# Designing a minibinder against a Lachnospiraceae chloramphenicol resistance protein

This site asks a binder to handle two kinds of chemistry at once. Its strands present aromatic and aliphatic side chains flanked by lysines, while a nearby helix runs into a polar loop with an aspartate and exposed backbone. Covering the greasy surface removes water from it, but any polar group buried along the way needs a new partner.

The target was a chloramphenicol resistance protein from Lachnospiraceae, possibly just one domain of it, and the binder was a 67-residue helical miniprotein. All structures and effects described here were computed from models of the interface, and none was measured.

Target sequence: MAQEKTILESIREYLTTCPVFSGSVIHKDYLPDGEGYSVNTAKGEPVYKKYADGKVLKQYWFTVTMKALDTEDASRTVDGIGNCQYLEEWLEKQSQDGSLPVMEGVTPVRIDTVKSGYLDSREAGYVKYLMECRMVYLDNR

Starting binder: EEESFLDFVIEQGETAIERIESIIEEEEDEDEALEKIDRQIKQYLEILEIFYKHIIKLKKKKKKKKN

Here is the predicted structure of the unmutated complex.
């Protein structure tokens, strides 16, 4: 029996191909204790543009969270901002190369980093970096 | 003036051509270049199919209103 993938799951699978994650698990709307990654649903207007003839170009808002150990020892720390910059540049190159998430009934046009990675919070020995993204797409479903 | 969906389709075609030109000039690995070009072409073909279906819907609406 066929199971439909959500847009978020398709994006999660797509992100796993980025070297910055190095084969680590990317969670959906969940972040484990310790170091980890998640891709999360985000609030936002679902319509990107409505054309004069009634066709609609949609957008899907999501965030990427990177949680890393908070230490002053540079040899033991992950360059959180550098990893965010890597992902942002990777997403841009993937869009330019036509390498976008694949799912039925949805034709992605591009993925934008709307807010470059920033320190979101610091707690319990960890720092959390957040990137705010959106995928512009045509919906054929 | 107001943009039509055709304007979007044209813009996407221009973008695809520019990207293909860059791939031809910059990508040294022939297999990788062909793979990237194939993805650009396939993406644009999907957009054209969506446009075609949209035009069919518009013609049906115009015919229905005329009657």
């Amino acid at each position: 029996m066929a199971q439909e993938k959500t847009i978020l799951e398709s994006i999660r699978e797509y992100l796993t191909t980025c070297p910055v994650f190095s084969g680590s698990v990317i969670h959906k709307d969940y972040l484990p204790d310790g170091e980890g990654y998640s891709v999360n649903t985000a609030k936002g207007e679902p319509v990107y543009k409505k054309y004069a003839d009634g066709k609609v170009l949609k957008q899907y808002w999501f965030t990427v969270t990177m949680k890393a150990l908070d230490t002053e020892d540079a040899s033991r720390t992950v360059d959180g901002i550098g990893n965010c910059q890597y992902l942002e540049e990777w997403l841009e190159k993937q869009s330019q190369d036509g390498s976008l998430p694949v799912m039925e009934g949805v034709t992605p046009v591009r993925i934008d980093t709307v807010k470059s990675g920033y320190l979101d919070s610091r707690e319990a020995g960890y720092v959390k970096y957040l990137m705010e993204c959106r995928m512009v797409y045509l919906d054929n479903r | 003036e107001e943009e039509s969906f055709l304007d979007f389709v044209i813009e996407q075609g221009e973008t695809a051509i520019e990207r293909i030109e860059s791939i031809i000039e910059e990508e040294e690995d022939e297999d990788e270049a062909l793979e990237k070009i194939d993805r650009q072409i396939k993406q644009y073909l999907e957009i054209l199919e969506i446009f075609y279906k949209h035009i069919i819907k518009l013609k049906k609406k115009k015919k229905k209103k005329k009657n």

Each mutant was built on the best design so far, called the reference, and compared with it. Swaps always refer to binder residues.

## Glu46Thr

Glu46, on the binder's second helix, lay against the target's Thr107 and hydrogen-bonded to it. Predicted affinity was about the same with threonine, so the starting design remained the reference. Thr46 kept the contact without the hydrogen bond, and binder Ile50 now reached Thr107 too. The bond was apparently dispensable.

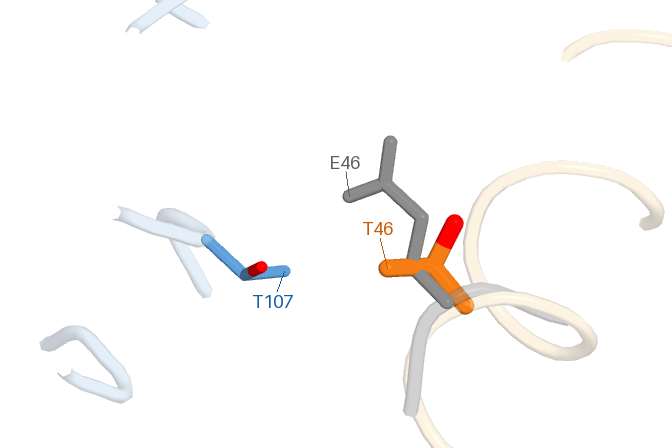
Glu46Thr beside target Thr107, with the old side chain in gray, the new one in orange and target residues in blue. In every panel, a dashed line is a polar contact in that particular model; the description keeps to bonds found in a majority of the models.

## Ser4Thr

Ser4, in the binder's N-terminal loop, only grazed the target's Tyr51 and Asp53. The swap was expected to enhance affinity, and this mutant became the reference. Thr4 brushed the same residues and also target Ala52. Its branched side chain may have steadied the loop, but such faint contacts did not really explain the gain.

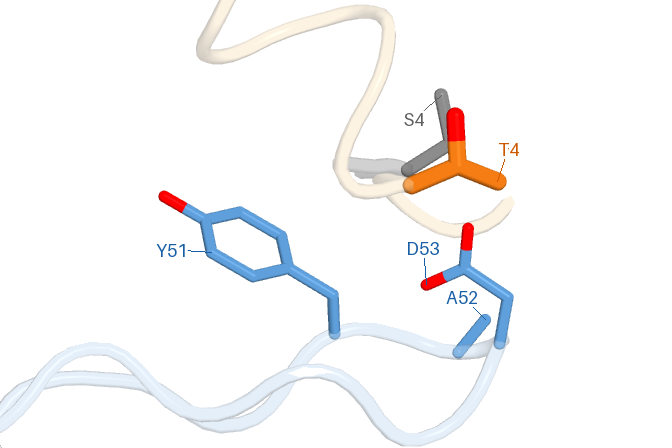
Ser4Thr with target Tyr51, Ala52 and Asp53.

## Gln12Arg

Gln12, on the first helix, made marginal contact with the target's Val109. Arginine left predicted affinity essentially unchanged and was not kept. It rested more fully against Val109, but binder Gln43 lost its hydrogen bond to the backbone of target Pro108, perhaps cancelling any benefit.

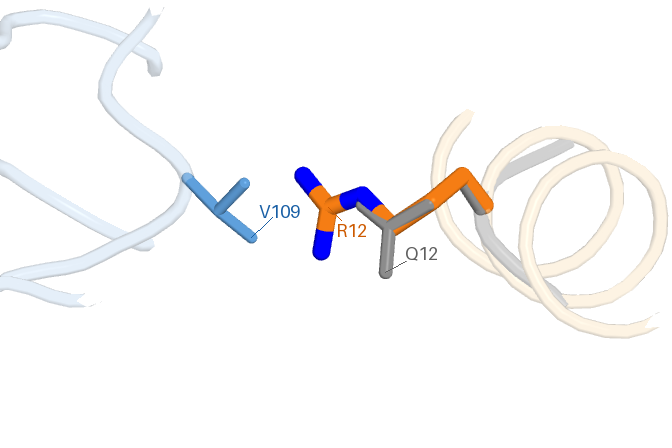
Gln12Arg next to target Val109.

## Gln12Glu/Gln43Asn

Gln12 still skimmed target Val109, while Gln43, on the second helix, bonded to the target's Pro108 backbone. Predicted affinity rose, and both swaps were carried forward.

Glu12 remained peripheral. The shorter Asn43 switched its hydrogen bond to the backbone of target Gly98, and binder Arg19 and Gln40 gained contacts with target Ser95. A closer fit along this polar stretch was a plausible cause, though neither swap was tested alone.

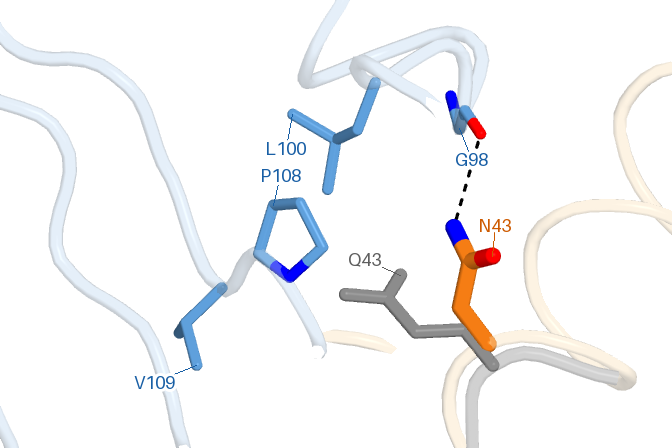
Gln43Asn among target Gly98, Leu100, Pro108 and Val109.

## Arg39Pro

Arg39, on the second helix, lay over the target's Gly98 and hydrogen-bonded to Ser99 and the Asp97 backbone. Proline was computed to be unfavorable, and the reference stood. Pro39 had no lasting target contact, and binder Arg19 and Gln40 rearranged. Proline cannot donate hydrogen bonds and tends to distort helices, so both effects may have contributed.

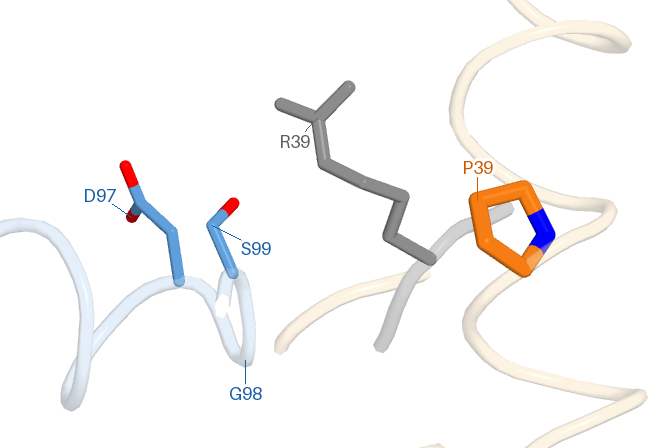
Arg39Pro facing target Asp97, Gly98 and Ser99.

## Gln40Arg/Glu46Ile

Gln40 bonded to the backbone of target Ser95 and Gln96 and leaned on Gly98, while Glu46 bonded to target Thr107. The pair was expected to neither help nor hurt, and it was set aside.

Arg40 reproduced the glutamine's contacts, as another long hydrogen-bond donor might. Ile46 hardly reached Thr107, again suggesting little dependence on that bond. Elsewhere, binder Arg39 gained contact with target Ser99, while binder Arg19 and Ile50 let go of target Ser95 and Leu138, respectively.

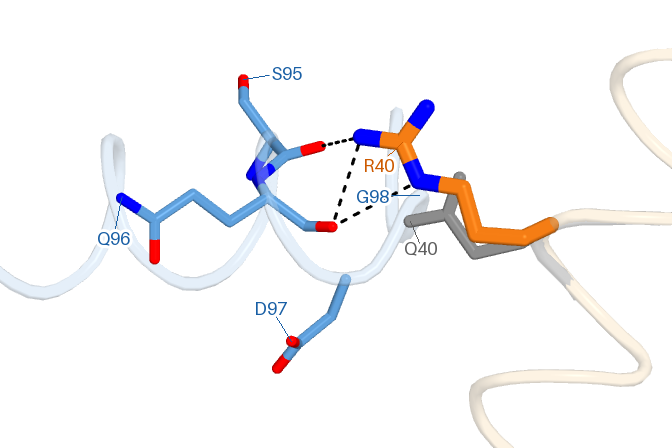
Gln40Arg along target Ser95, Gln96, Asp97 and Gly98.

## Lys36Asp/Ile50Met

Lys36, on the second helix, formed a salt bridge with the target's Asp97, although it also sat near the like-charged target Lys93. Further along, Ile50 covered target Thr107, Leu138 and Asn140. Predicted affinity fell, and neither swap was kept.

Asp36 made no stable target contact, and Met50 held Leu138 and Asn140 but lost Thr107. Placing a carboxylate near Asp97 was the likelier problem, though methionine's share could not be separated.

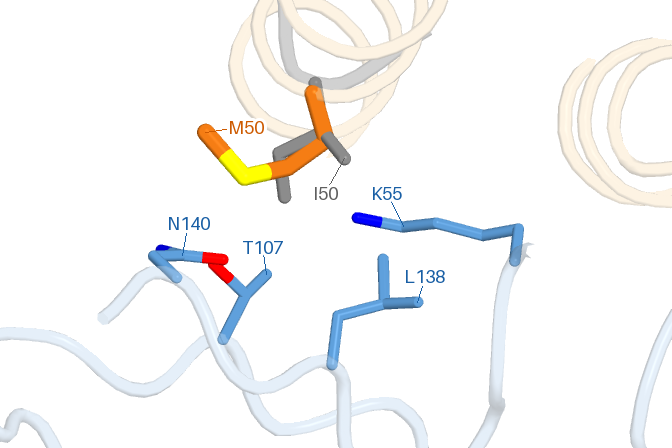
Ile50Met with target Lys55, Thr107, Leu138 and Asn140.

## Glu2Asp/Arg19Asn/Gln40Glu/His54Thr

Glu2 rested on the target's Ala52. Arg19, on the first helix, and Gln40 both bonded to the target backbone around Ser95. His54, on the second helix, hydrogen-bonded to target Asp53 and touched Lys55. Together the swaps were expected to reduce affinity, so the reference stayed.

Asp2 and Thr54 scarcely reached the target, Asn19 kept only its contact with Gln96, and Glu40 bonded to the Gly98 backbone instead. A new salt bridge from binder Glu26 to target Lys93 did not rescue the mutant. Shorter side chains and an acid beside target Asp97 were both plausible causes.

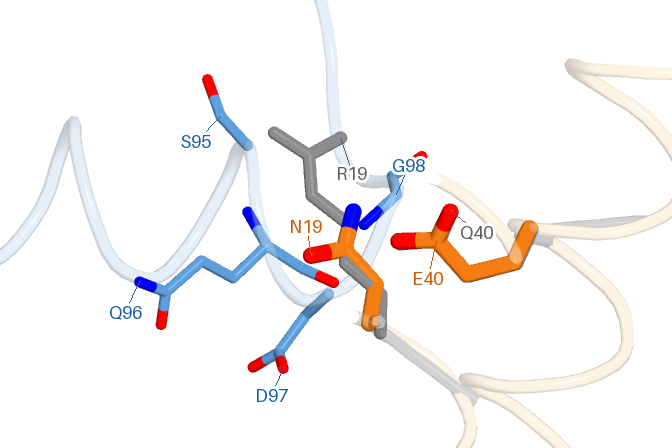
Gln40Glu and Arg19Asn around target Ser95, Gln96, Asp97 and Gly98.

## Glu3Leu/Ile47Trp

Glu3 formed a salt bridge with the target's Lys49, lay against Tyr51 and paired backbone to backbone with Ala52. Ile47, on the second helix, just brushed target Leu138. Predicted affinity held steady, and the mutant was not adopted.

Leu3 lost the salt bridge but kept the rest. Trp47 spread over target Thr107, Val109 and Leu138, while binder Phe5 and Phe8 lost contact with target Tyr51 and Leu138, respectively. The large ring may have displaced existing packing as much as it added to it.

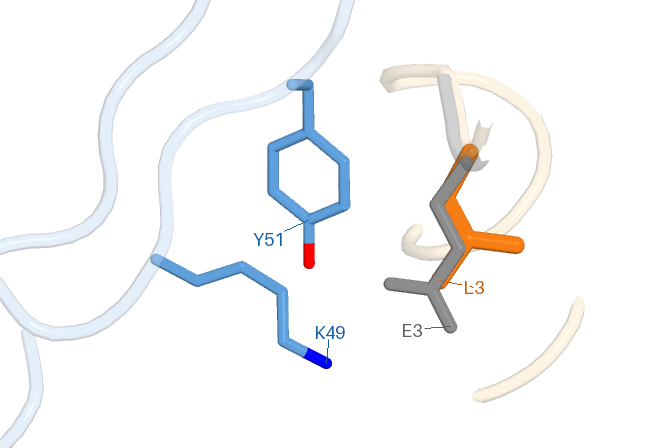
Glu3Leu beside target Lys49 and Tyr51.

## Glu3Ser/Phe5Ala/Lys36Ser/Gln40His

Phe5, early in the first helix, nestled against the target's Tyr51, Lys55 and Leu138. Glu3 and Lys36 made salt bridges to target Lys49 and Asp97, and Gln40 bonded to the target's Ser95 and Gln96 backbone. This combination was expected to hurt binding and was discarded.

Ala5 kept Lys55 and a backbone bond to target Asp53, but lost Tyr51 and Leu138. The serines stayed in touch with the target without salt bridges, and His40 bonded to the Gln96 and Gly98 backbone. Losing aromatic packing and charge pairing probably mattered, though no swap was isolated.

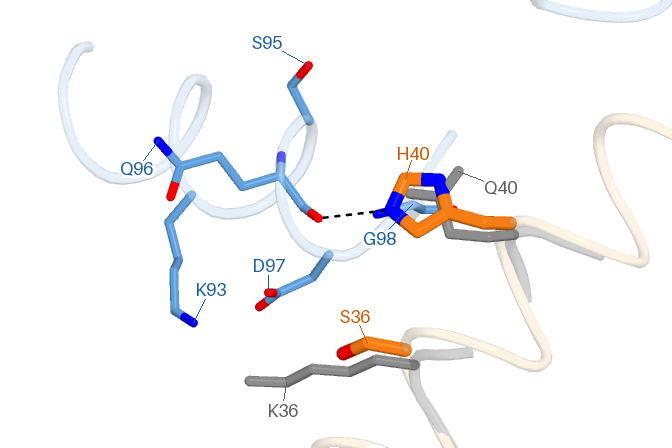
Gln40His and Lys36Ser near target Lys93, Ser95, Gln96, Asp97 and Gly98.

## Thr4Ser/Lys36Arg

In this reference Thr4 had settled against the target's Asp53, and Lys36 paired with target Asp97. The swaps were computed to be roughly neutral and were not retained.

Ser4 made only glancing contacts. Arg36 preserved the salt bridge without the close approach to target Lys93, and binder Arg39 also paired with Asp97. Since threonine had earlier been favored over serine, arginine may have offset a loss at position 4.

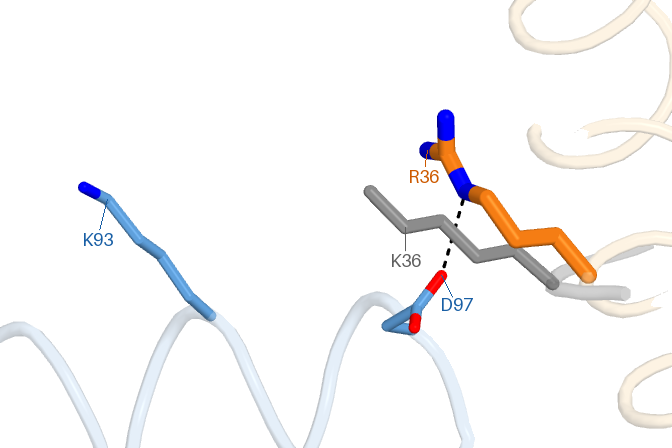
Lys36Arg with target Lys93 and Asp97.

## Leu6Ala/Arg19Lys/Gln40His/Ile50Val

Leu6, on the first helix, had no persistent target contact. Arg19 bonded to the target's Ser95 backbone, Gln40 to that of Ser95 and Gln96, and Ile50 touched target Thr107, Leu138 and Asn140. Predicted affinity increased, and this mutant became the reference.

Lys19 bonded to both the backbone and the side chain of Ser95. His40 bonded to the backbone of target Gln96 and Gly98 while lying against Asp97 and Gly98. Ala6 stayed off the interface, and Val50 retained only Leu138. A better polar fit may have outweighed the lost packing, but His40 had also appeared in an unfavorable mutant, and the credit belonged to the set.

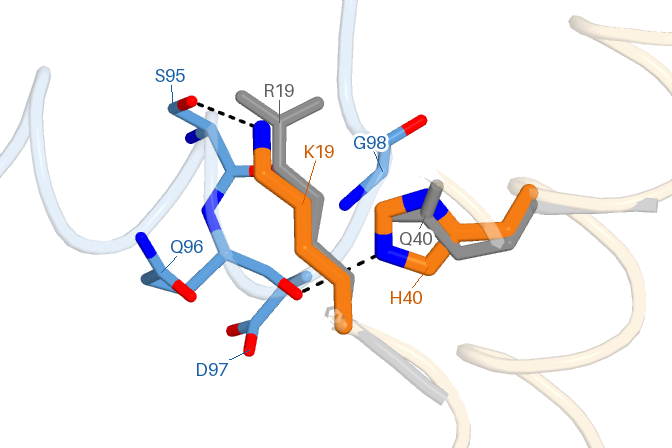
Gln40His and Arg19Lys against target Ser95, Gln96, Asp97 and Gly98.

## Glu2Lys

Glu2, in the N-terminal loop, rested on the target's Ala52. Reversing its charge made no appreciable difference to predicted affinity, so glutamate stayed. Lys2 made the same contact, suggesting that the side chain's carbon stem mattered more there than its charged tip.

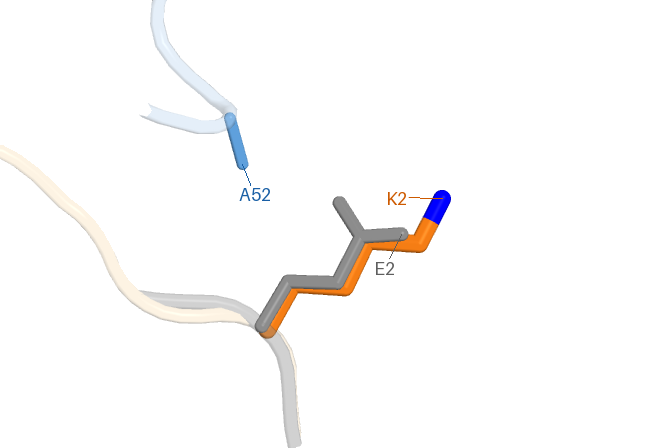
Glu2Lys beside target Ala52.

## Lys19Phe

Lys19 hydrogen-bonded to the target's Ser95 and also lay against Gln96. With phenylalanine, predicted affinity neither rose nor fell, and lysine was retained. Phe19 touched only Gln96, while binder Arg39 regained a bond to target Ser99. The Ser95 bonds therefore seemed replaceable, which cautioned against crediting them with the earlier gain.

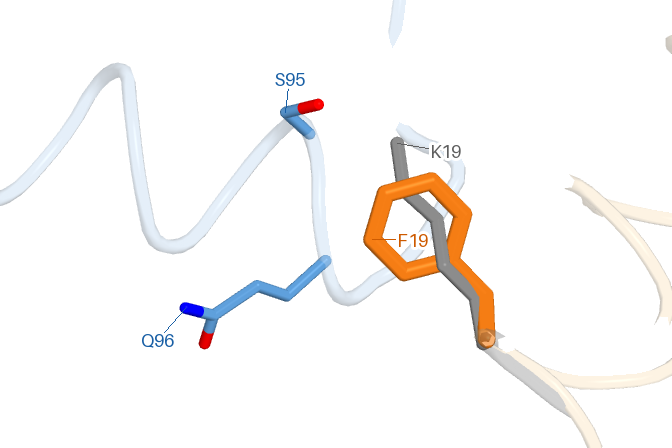
Lys19Phe with target Ser95 and Gln96.

## Glu46Pro

Glu46 still touched and hydrogen-bonded to the target's Thr107. Predicted affinity decreased with proline, and the swap was dropped. Pro46 kept the contact without the bond, and binder Asn43 and Ile47 gained contacts with target Leu100 and Leu138, respectively. Threonine and isoleucine had given up the same bond without an evident penalty, so strain in the helix was the likelier explanation.

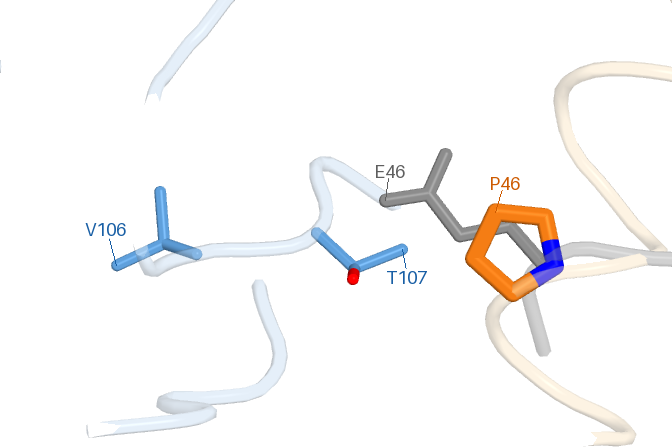
Glu46Pro near target Val106 and Thr107.

## Ile23Phe/Asn43His

Ile23, on the first helix, lightly touched the target's Gln96, and Asn43 bonded to the target's Gly98 backbone. The pair was computed to be unfavorable, leaving the reference in place.

Phe23 only skimmed target Gln96 and Asp97. His43 contacted target Leu100 and bonded to the Pro108 backbone, the original glutamine's partner. Binder Lys19 traded its Ser95 bonds for one to Gln96. Either larger side chain might have disturbed the fit along this stretch.

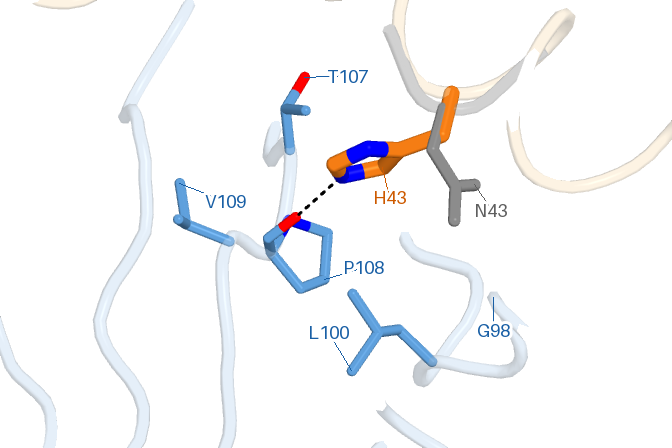
Asn43His among target Gly98, Leu100, Thr107, Pro108 and Val109.

## Phe8Met/Leu58Ile

Phe8, on the first helix, sat against the target's Tyr51, Leu57 and Val109. Leu58, on the second, leaned on target Asp53. These swaps were expected to reduce affinity and were not kept.

Met8 held Tyr51 and Leu57 but exchanged Val109 for target Leu138. Ile58 drew back from Asp53, and binder His54 lost its hydrogen bond to that residue. A flexible chain may have filled the hydrophobic patch less well than a ring, although the weakened Asp53 contacts could also account for the result.

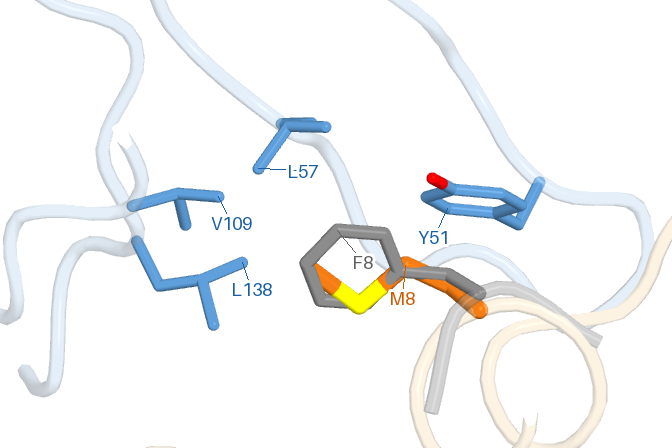
Phe8Met with target Tyr51, Leu57, Val109 and Leu138.

## Glu12Tyr

Glu12 made only slight contact with the target's Val109. Tyrosine left predicted affinity about level, and the reference was unchanged. Tyr12 lay against Val109, as arginine had, so extra contact at this edge again appeared to add little.

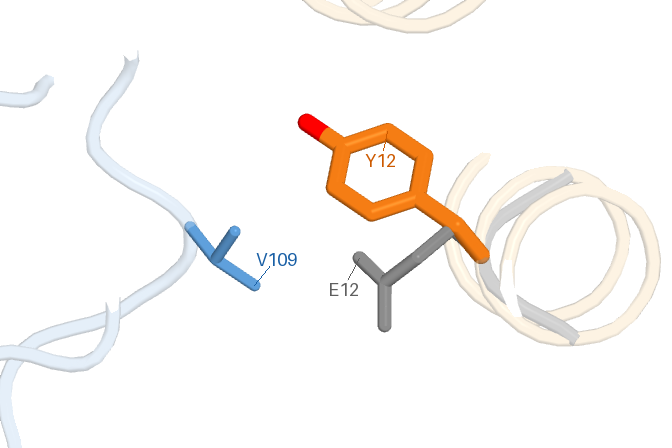
Glu12Tyr next to target Val109.

## The final design and what this target wants

The best design carried Ser4Thr/Leu6Ala/Gln12Glu/Arg19Lys/Gln40His/Gln43Asn/Ile50Val. Its predicted affinity was far higher than that of the start, and its interface was modelled with confidence.

Final binder: EEETFADFVIEEGETAIEKIESIIEEEEDEDEALEKIDRHIKNYLEILEVFYKHIIKLKKKKKKKKN

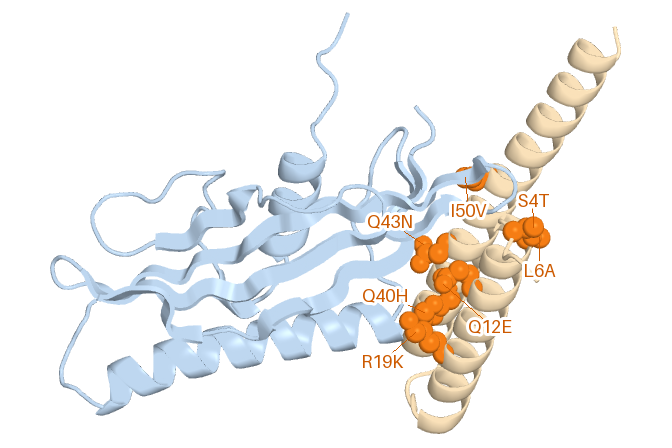
The whole final complex, with the target in pale blue, the binder in pale orange and side chains that differ from the start as orange spheres.

On the strand side, the predictions favored keeping binder Phe5 and Phe8 over the target's Tyr51, Leu57, Val109 and Leu138, with His54 and Leu58 at target Asp53. That evidence came from combined swaps. Threonine was preferred to serine at binder position 4, the only gain traced to a single swap, and a small aliphatic residue sufficed at position 50.

Along the target's Ser95 to Gly98 stretch, the predictions favored a positive residue at binder position 36 to pair with Asp97, and backbone hydrogen-bond partners at 39, 40 and 43. Arginine, histidine and asparagine filled those roles in the best design. Position 19 accepted lysine or phenylalanine, while positions 2, 12 and 46 tolerated varied chemistry.

The clearest thing to avoid was proline in the second helix, at 39 or 46. With less certainty, the predictions also disfavored acids facing target Asp97, loss of either N-terminal phenylalanine, and added bulk at 23 and 43 together.